# Nanobody substitutions against toluene 4-monooxygenase protein C

The target is toluene 4-monooxygenase protein C.

Target sequence: MHEVTMNFQKVSTLDELWEGDMAEVEVDGHVIVLVRPEGGAPRAFQGICPHQDIPLAEGKFDGRVLMCRAHQWTFDANTGKGINPGGCRLAEYAVKVDGDDILIAVEGVEPLFANC

Starting nanobody, numbered sequentially along the chain: EVQLLESGGGEVQPGGSLRLSCAASGFTISDYAMSWYRQAPGKQREWVSIIRRSGRTHYAESVKGRFTISRDNAKNTLYLQMSSLRAEDTAVYYCARISSPMLINKNERAFDYWGQGTLVTVKP

Co-folded model of the target and the binder:
Amino acid sequence: MHEVTMNFQKVSTLDELWEGDMAEVEVDGHVIVLVRPEGGAPRAFQGICPHQDIPLAEGKFDGRVLMCRAHQWTFDANTGKGINPGGCRLAEYAVKVDGDDILIAVEGVEPLFANC
Amino acid sequence: EVQLLESGGGEVQPGGSLRLSCAASGFTISDYAMSWYRQAPGKQREWVSIIRRSGRTHYAESVKGRFTISRDNAKNTLYLQMSSLRAEDTAVYYCARISSPMLINKNERAFDYWGQGTLVTVKP
Repeated sequence: MHEVTMNFQKVSTLDELWEGDMAEVEVDGHVIVLVRPEGGAPRAFQGICPHQDIPLAEGKFDGRVLMCRAHQWTFDANTGKGINPGGCRLAEYAVKVDGDDILIAVEGVEPLFANC
Repeated sequence: EVQLLESGGGEVQPGGSLRLSCAASGFTISDYAMSWYRQAPGKQREWVSIIRRSGRTHYAESVKGRFTISRDNAKNTLYLQMSSLRAEDTAVYYCARISSPMLINKNERAFDYWGQGTLVTVKP
């Protein structure tokens, strides 16, 4: 039997990342945008816009919608799916909350860079 | 034992330049994202600039093109080179360390150690 070992690493806390907040995290060479949607648990997505080499954390987040600063591509933070343009999506990293701690594992996830 | 000590503040004429320093001890400065913040009299503390572990830098729009954040890893020291100074740049300037080596966040809640600050006064 061959299992993929997930190595969850602490990156932040719920005290630091409130609902509606966005942060950037770098774990083992992966650039990650960490968001806390309004009414939701923290989520972690590829931190580089699929359109261009632009960090998503430099854009805007309103508690539901992530917007890239360059060409205003938008993504639903509850699903990682593109809103405008539709048909794109953000790769998602595993997130675990342990007490106040937010942990991320990067194994098996590669960022998406595709025409949408 | 983690300590940050700012220096280099002072009075300067409009259009002038200053270099602020932040001497770090108790940790390796290149292992953390490091930020400068400032607080003008009667105002809330605001983010000025951040340097990532990778050396990549970002700036508040109000200082972009005029301020440069840098670090000297051998001296374990963070710098803020300020040029084209304006009256609105008058503030106490603070350096701060991010709470986790892996995190980059501009929200002051994410910074666990702060210096005592150094005053920059730009004459009217």

All structures and binding effects described here are computed, not measured.

Trial 1. The substitutions L103N and N107H, both in the binder's CDR3 loop, are together predicted to be damaging. In the starting design, L103 rests against target S12, while N107 only grazes target D21. The variant cannot be placed reliably on the target. Trading a nonpolar leucine for a polar amide may cost useful packing, but the two effects cannot be separated. The starting design remains the parent, meaning the best design so far, on which each trial is built.

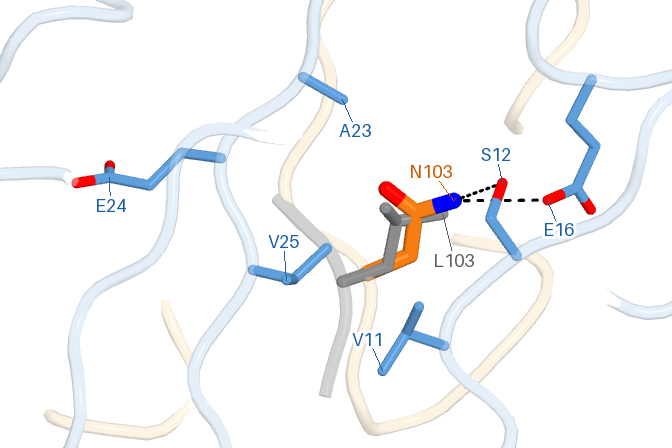
L103N near target V11, S12, E16 and A23 to V25, with the old side chain in gray, the new one in orange and target residues in blue. The close-ups each come from a single predicted structure, whose polar contacts are dashed; a bond that most other predictions lack is treated as absent in the text.

Trial 2. R109L, in CDR3, is predicted to be damaging. The parent's arginine lies against target W18 and forms a salt bridge with target D21. Leucine could in principle pack on an aromatic ring, but it cannot pair with a carboxylate, which may be why no dependable binding pose emerges. R109 stays.

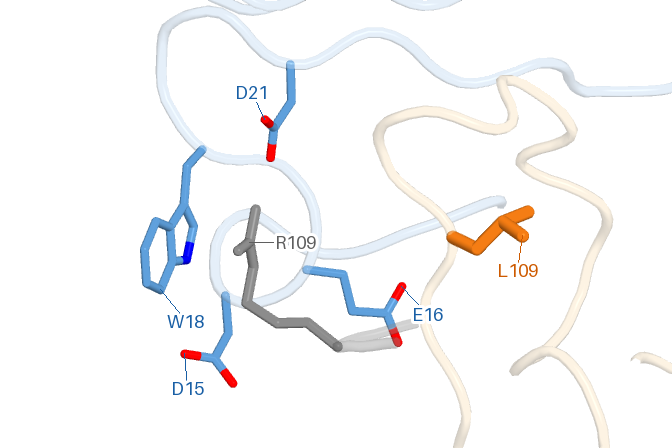
R109L laid onto the parent's pose, beside target D15, E16, W18 and D21.

Trial 3. For R53L, in CDR2, the predicted effect is damaging. R53 makes only glancing contact with target E26, yet the leucine variant has no clear placement. So small a contact does not explain the result, although losing a positive charge near an acidic surface may contribute. The parent is unchanged.

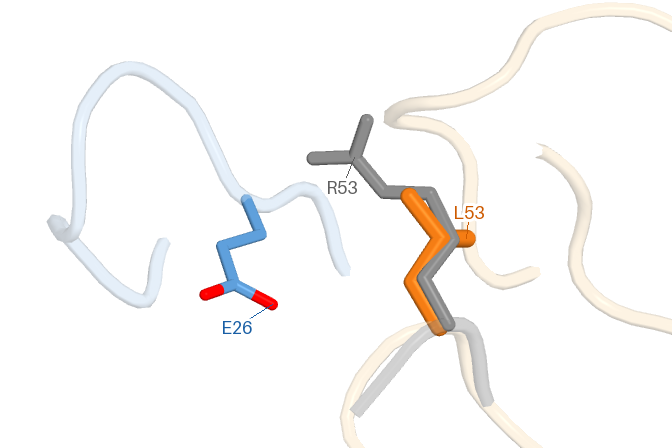
R53L laid onto the parent's pose, beside target E26.

Trial 4. M102A, in CDR3, is predicted to be advantageous. Methionine packs against target Q9, V11 and V27, and its backbone hydrogen bonds to the backbone of target E26. Alanine gives up that packing and keeps the hydrogen bond. Elsewhere, binder R53 gains a hydrogen bond to the backbone of target E26, and binder S100 settles against target V11. A smaller side chain may let both loops sit closer to the target's strands, so a residue with many contacts is not necessarily the best fit. This variant becomes the parent.

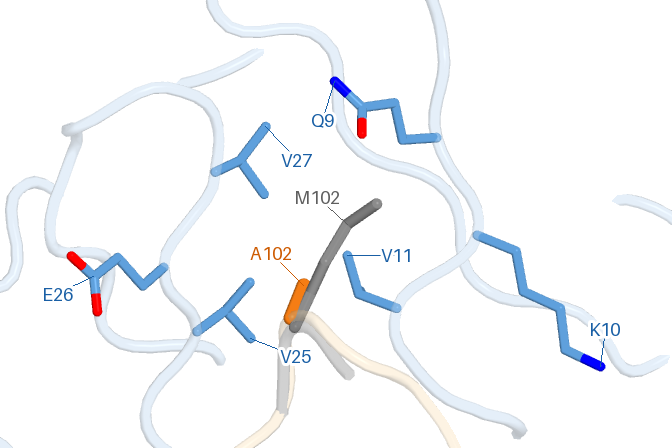
M102A among target Q9 to V11 and V25 to V27.

Trial 5. The CDR3 substitution R109P is predicted to be strongly damaging. In the current parent, R109 packs against target E16 and W18 and pairs with target D21. Proline has neither the reach nor the charge for these contacts, and its ring also restricts the backbone. Any of these could account for the lack of a reliable pose, and the substitution is dropped.

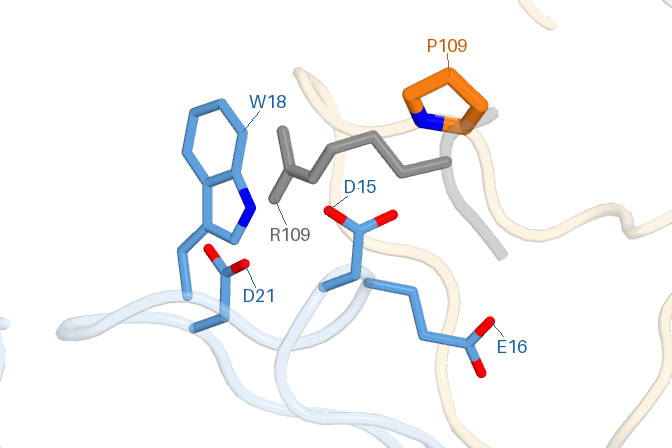
R109P overlaid on the parent's pose, with target D15, E16, W18 and D21.

Trial 6. Combining R52I in CDR2 with I104P in CDR3 is predicted to be severely damaging. R52 forms a salt bridge with target E24, while I104 packs against that same residue and shares a backbone hydrogen bond with it. Isoleucine removes the charge at 52, and proline, which lacks an amide hydrogen, is poorly suited to pairing with a strand. The variant's position on the target is uncertain, and neither substitution can be blamed alone. Both are discarded.

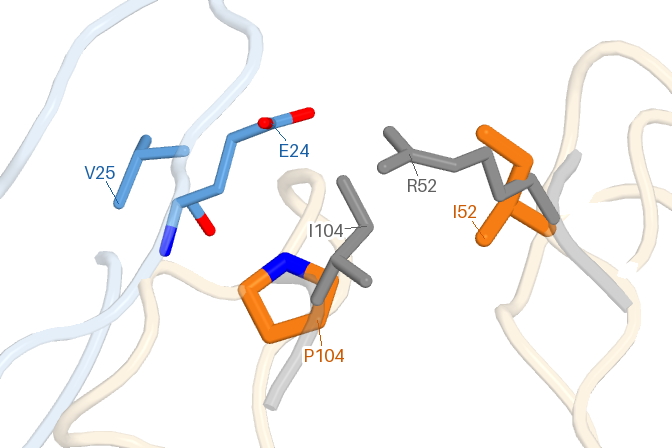
I104P and R52I overlaid on the parent's pose, with target E24 and V25.

Trial 7. With S99R in CDR3, the predicted effect is strongly damaging. Serine hydrogen bonds to E16 in a target loop. Arginine might seem a natural partner for glutamate, but it yields no convincing complex. A site that suits a short hydroxyl side chain may have no room for such a long one. The parent keeps S99.

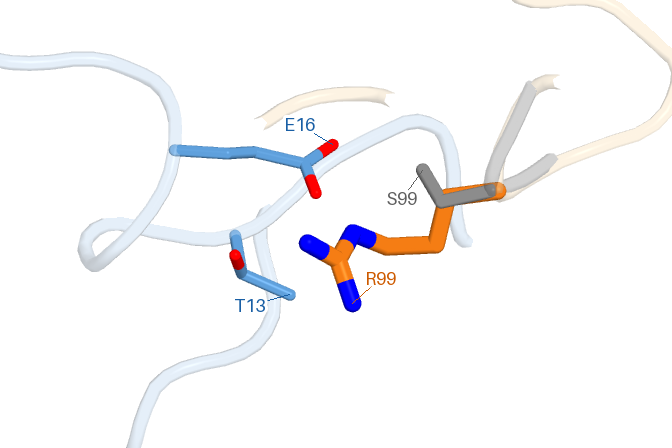
S99R laid onto the parent's pose, near target T13 and E16.

Trial 8. R56K in CDR2 and R109K in CDR3 are jointly predicted to be very damaging. R56 only brushes target E58, whereas R109 engages target E16, W18 and D21. Both charges are conserved, yet the variant finds no settled pose, which suggests that at least one site needs arginine's longer reach or flat guanidinium group. The contacts make 109 the likelier candidate, though this trial does not isolate it. Both arginines stay.

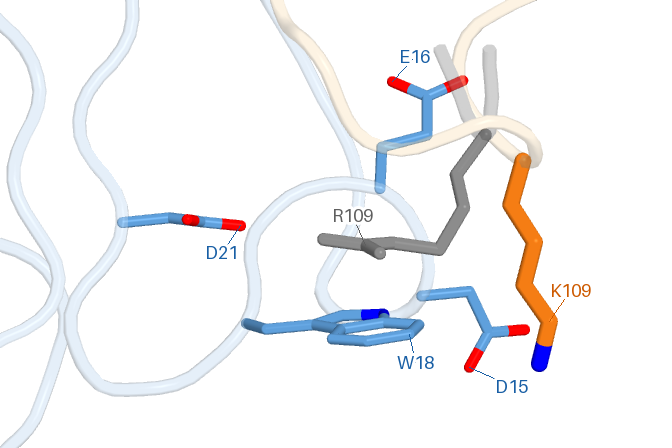
R109K beside target D15, E16, W18 and D21.

Trial 9. H58Y in CDR2, together with S100V in CDR3, is predicted to be advantageous. Binder H58 lightly touches target E58, and tyrosine makes similarly light contact with target P55 and E58. S100 hydrogen bonds to the backbone of target K10 and packs against target V11. Valine loses that bond but packs against both residues, so a small nonpolar group may suit this stretch of strand better than a hydroxyl does. The credit belongs to the pair, and both substitutions join M102A in the new parent.

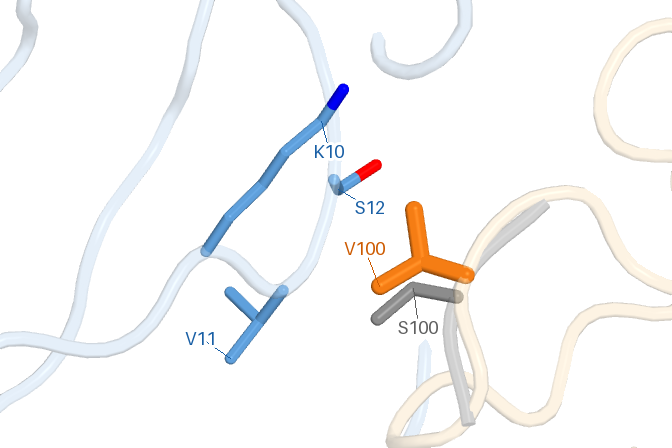
S100V beside target K10, V11 and S12.

Trial 10. R109V, in CDR3, is predicted to be severely damaging. Short, branched valine cannot replace the salt bridge to target D21 and probably cannot span target E16 and W18 as arginine does. No trustworthy pose results, and the parent stands.

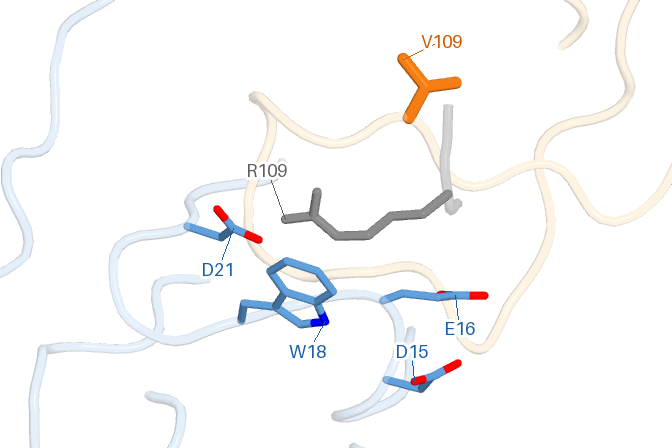
R109V placed on the parent's pose, near target D15, E16, W18 and D21.

Trial 11. Y58K, in CDR2, is predicted to be tolerated, with essentially no change. Tyrosine's light contacts with target P55 and E58 give way to packing and a salt bridge between lysine and target E58, which lies in a helix. An added salt bridge need not improve a design, perhaps because the attraction is offset by the cost of removing water from the charges and ordering a flexible side chain. The parent keeps Y58.

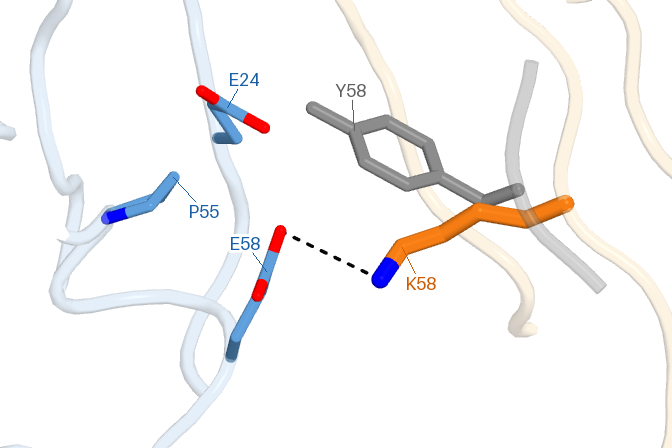
Binder Y58K with target E24, P55 and E58.

Trial 12. The prediction for A102W, in CDR3, is that it is strongly damaging. A102 contacts the target through its backbone hydrogen bond with E26, and the tryptophan variant cannot be positioned with confidence. The bulky ring probably keeps the two backbones apart. This agrees with trial 4, where alanine is preferred to methionine, and A102 is retained.

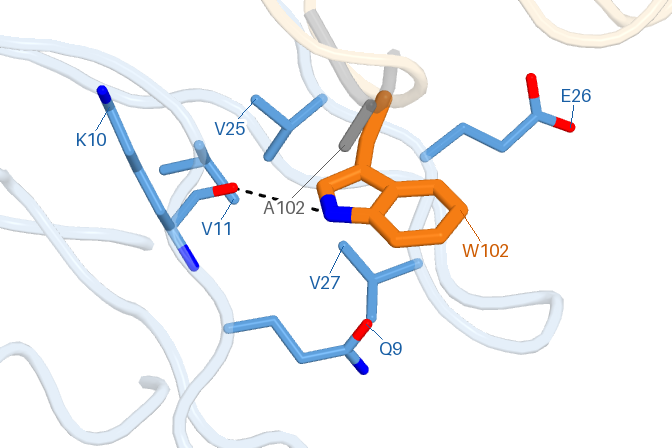
A102W among target Q9 to V11 and V25 to V27.

Trial 13. Y58R in CDR2 plus R109E in CDR3 is predicted to be highly damaging. Y58 only skims target P55 and E58, while R109 packs on target E16 and W18 and pairs with target D21. The variant has no well-defined pose. Glutamate at 109 would face two acidic residues, and a positive charge at binder position 58 is tolerated in trial 11, so the charge reversal is the more plausible cause, though it is not tested alone. Neither substitution is kept.

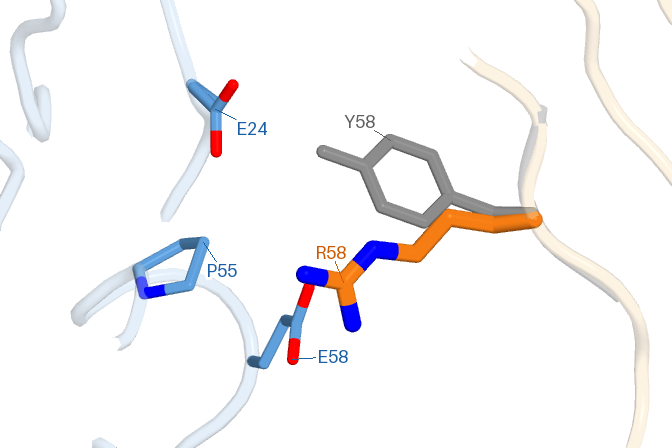
Binder Y58R laid onto the parent's pose, with target E24, P55 and E58.

Trial 14. V100Y, in CDR3, is predicted to be very damaging. Valine fits against target K10 and V11, whereas tyrosine leaves the complex poorly defined. Since both serine and valine are accommodated here, the likely problem is the size of the aromatic ring. V100 remains.

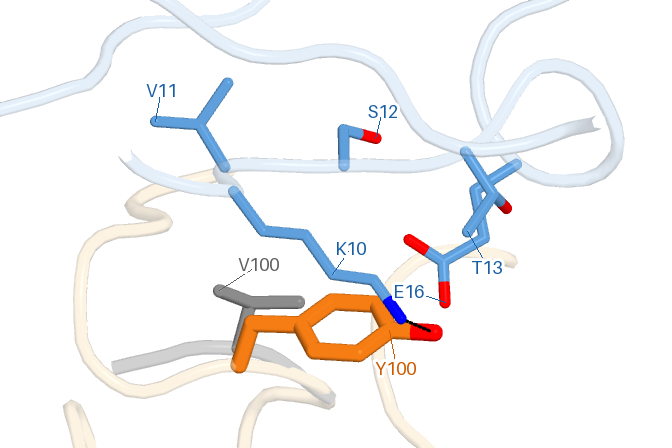
V100Y near target K10 to T13 and E16.

Trial 15. For R109S, in CDR3, the predicted effect is severely damaging. Serine is polar, but it is uncharged and probably too short to reproduce arginine's contacts with target E16, W18 and D21, and no reliable pose is found. Leucine, proline, valine and serine each fare poorly as single substitutions, pointing to a need for length and charge together. The parent is retained.

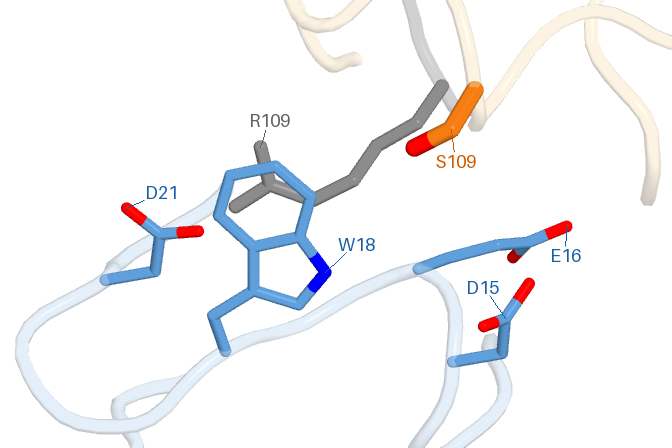
R109S with target D15, E16, W18 and D21.

Trial 16. N105P, in CDR3, is predicted to be strongly damaging. Asparagine rests against target A23, and the proline variant has no secure placement. That modest contact hardly explains so large an effect. Proline may instead distort the backbone next to binder I104, which pairs with target E24. N105 stays.

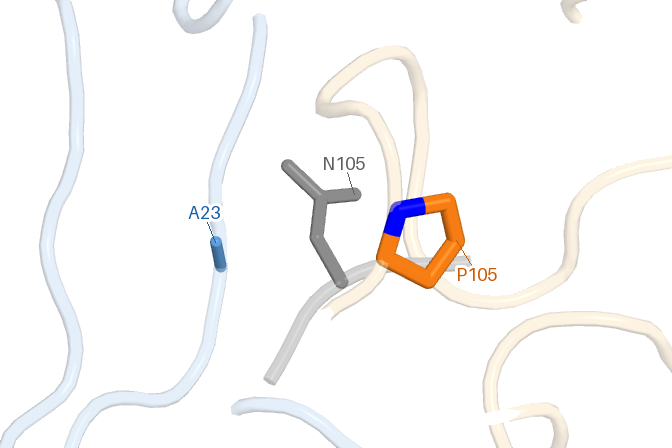
N105P beside target A23.

Trial 17. The substitution S99G, in CDR3, is predicted to be highly damaging. Glycine removes the hydroxyl available for hydrogen bonding to target E16 and may also loosen the loop, and the variant lacks a dependable pose. Taken with trial 7, this suggests that the site needs a side chain that is both small and polar. The parent is unchanged.

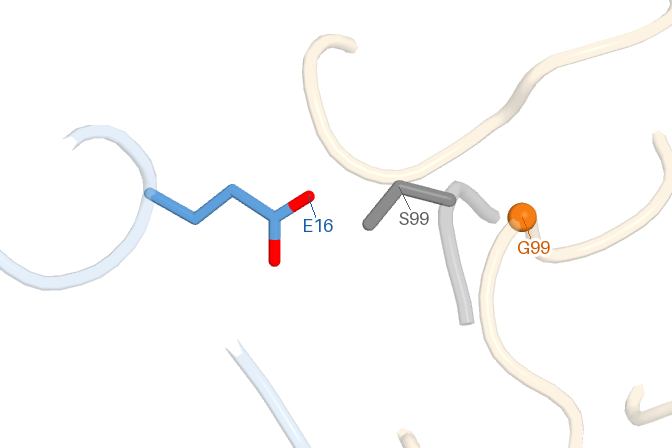
S99G beside target E16.

Trial 18. R52T, in CDR2, is predicted to be strongly advantageous. In the parent, arginine forms salt bridges with target E24 and E26. Threonine gives these up, instead hydrogen bonding to E26 and packing against it. Its neighbors gain contacts too: binder S54 hydrogen bonds to target E26 through both backbone and side chain, and binder R56 forms a salt bridge with target E24. The shorter residue seems to let more of CDR2 engage the two glutamates. R52T is carried forward.

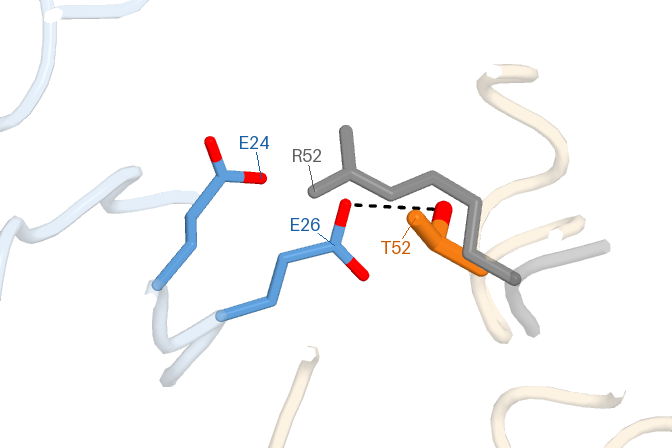
R52T with target E24 and E26.

The best design of the series carries R52T, H58Y, S100V and M102A. It is predicted to be far better than the starting design, and its interface is modelled with confidence.

Final sequence: EVQLLESGGGEVQPGGSLRLSCAASGFTISDYAMSWYRQAPGKQREWVSIITRSGRTYYAESVKGRFTISRDNAKNTLYLQMSSLRAEDTAVYYCARISVPALINKNERAFDYWGQGTLVTVKP

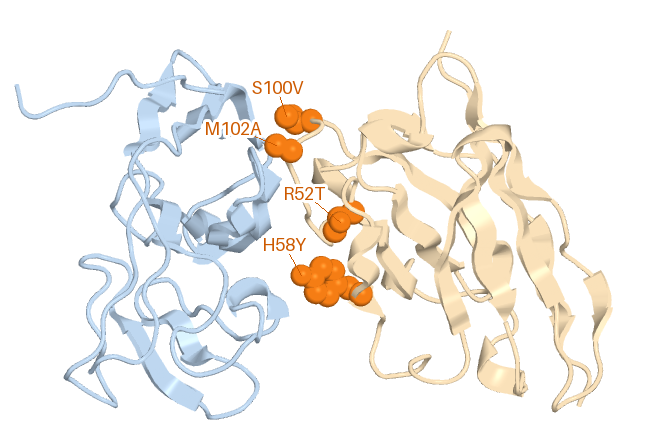
The whole final complex, with the target in pale blue, the binder in pale orange and the side chains of R52T, H58Y, S100V and M102A as orange spheres.

Against this target, the predictions favor a CDR3 that lies along the strand containing target A23 to E26. Binder A102 and I104 make backbone hydrogen bonds with target E26 and E24, respectively, and I104 packs across target E24 to E26. Compact side chains are preferred nearby: alanine at 102, which touches target V11 in the final design, and a small residue such as valine at 100, against target K10 and V11. Binder L103 and N105 add packing on target S12 and A23. Facing the target's loop, the predictions favor serine at 99, for its hydrogen bond to E16, and arginine at 109, which in the final design bonds to the backbone of target E16, lies against W18 and pairs with D21.

In CDR2, the favored arrangement surrounds target E24 and E26 with hydrogen bond donors and positive charge: short polar residues at 52 and 54, and arginines at 53 and 56. Binder position 58 accepts tyrosine or lysine about equally when R52 is present, and in the final design tyrosine also hydrogen bonds to target E24. The predictions disfavor large aromatic residues at 100 and 102, arginine or glycine at 99, leucine at 53, proline in the strand-pairing stretch of CDR3, and every tested design that replaces R109.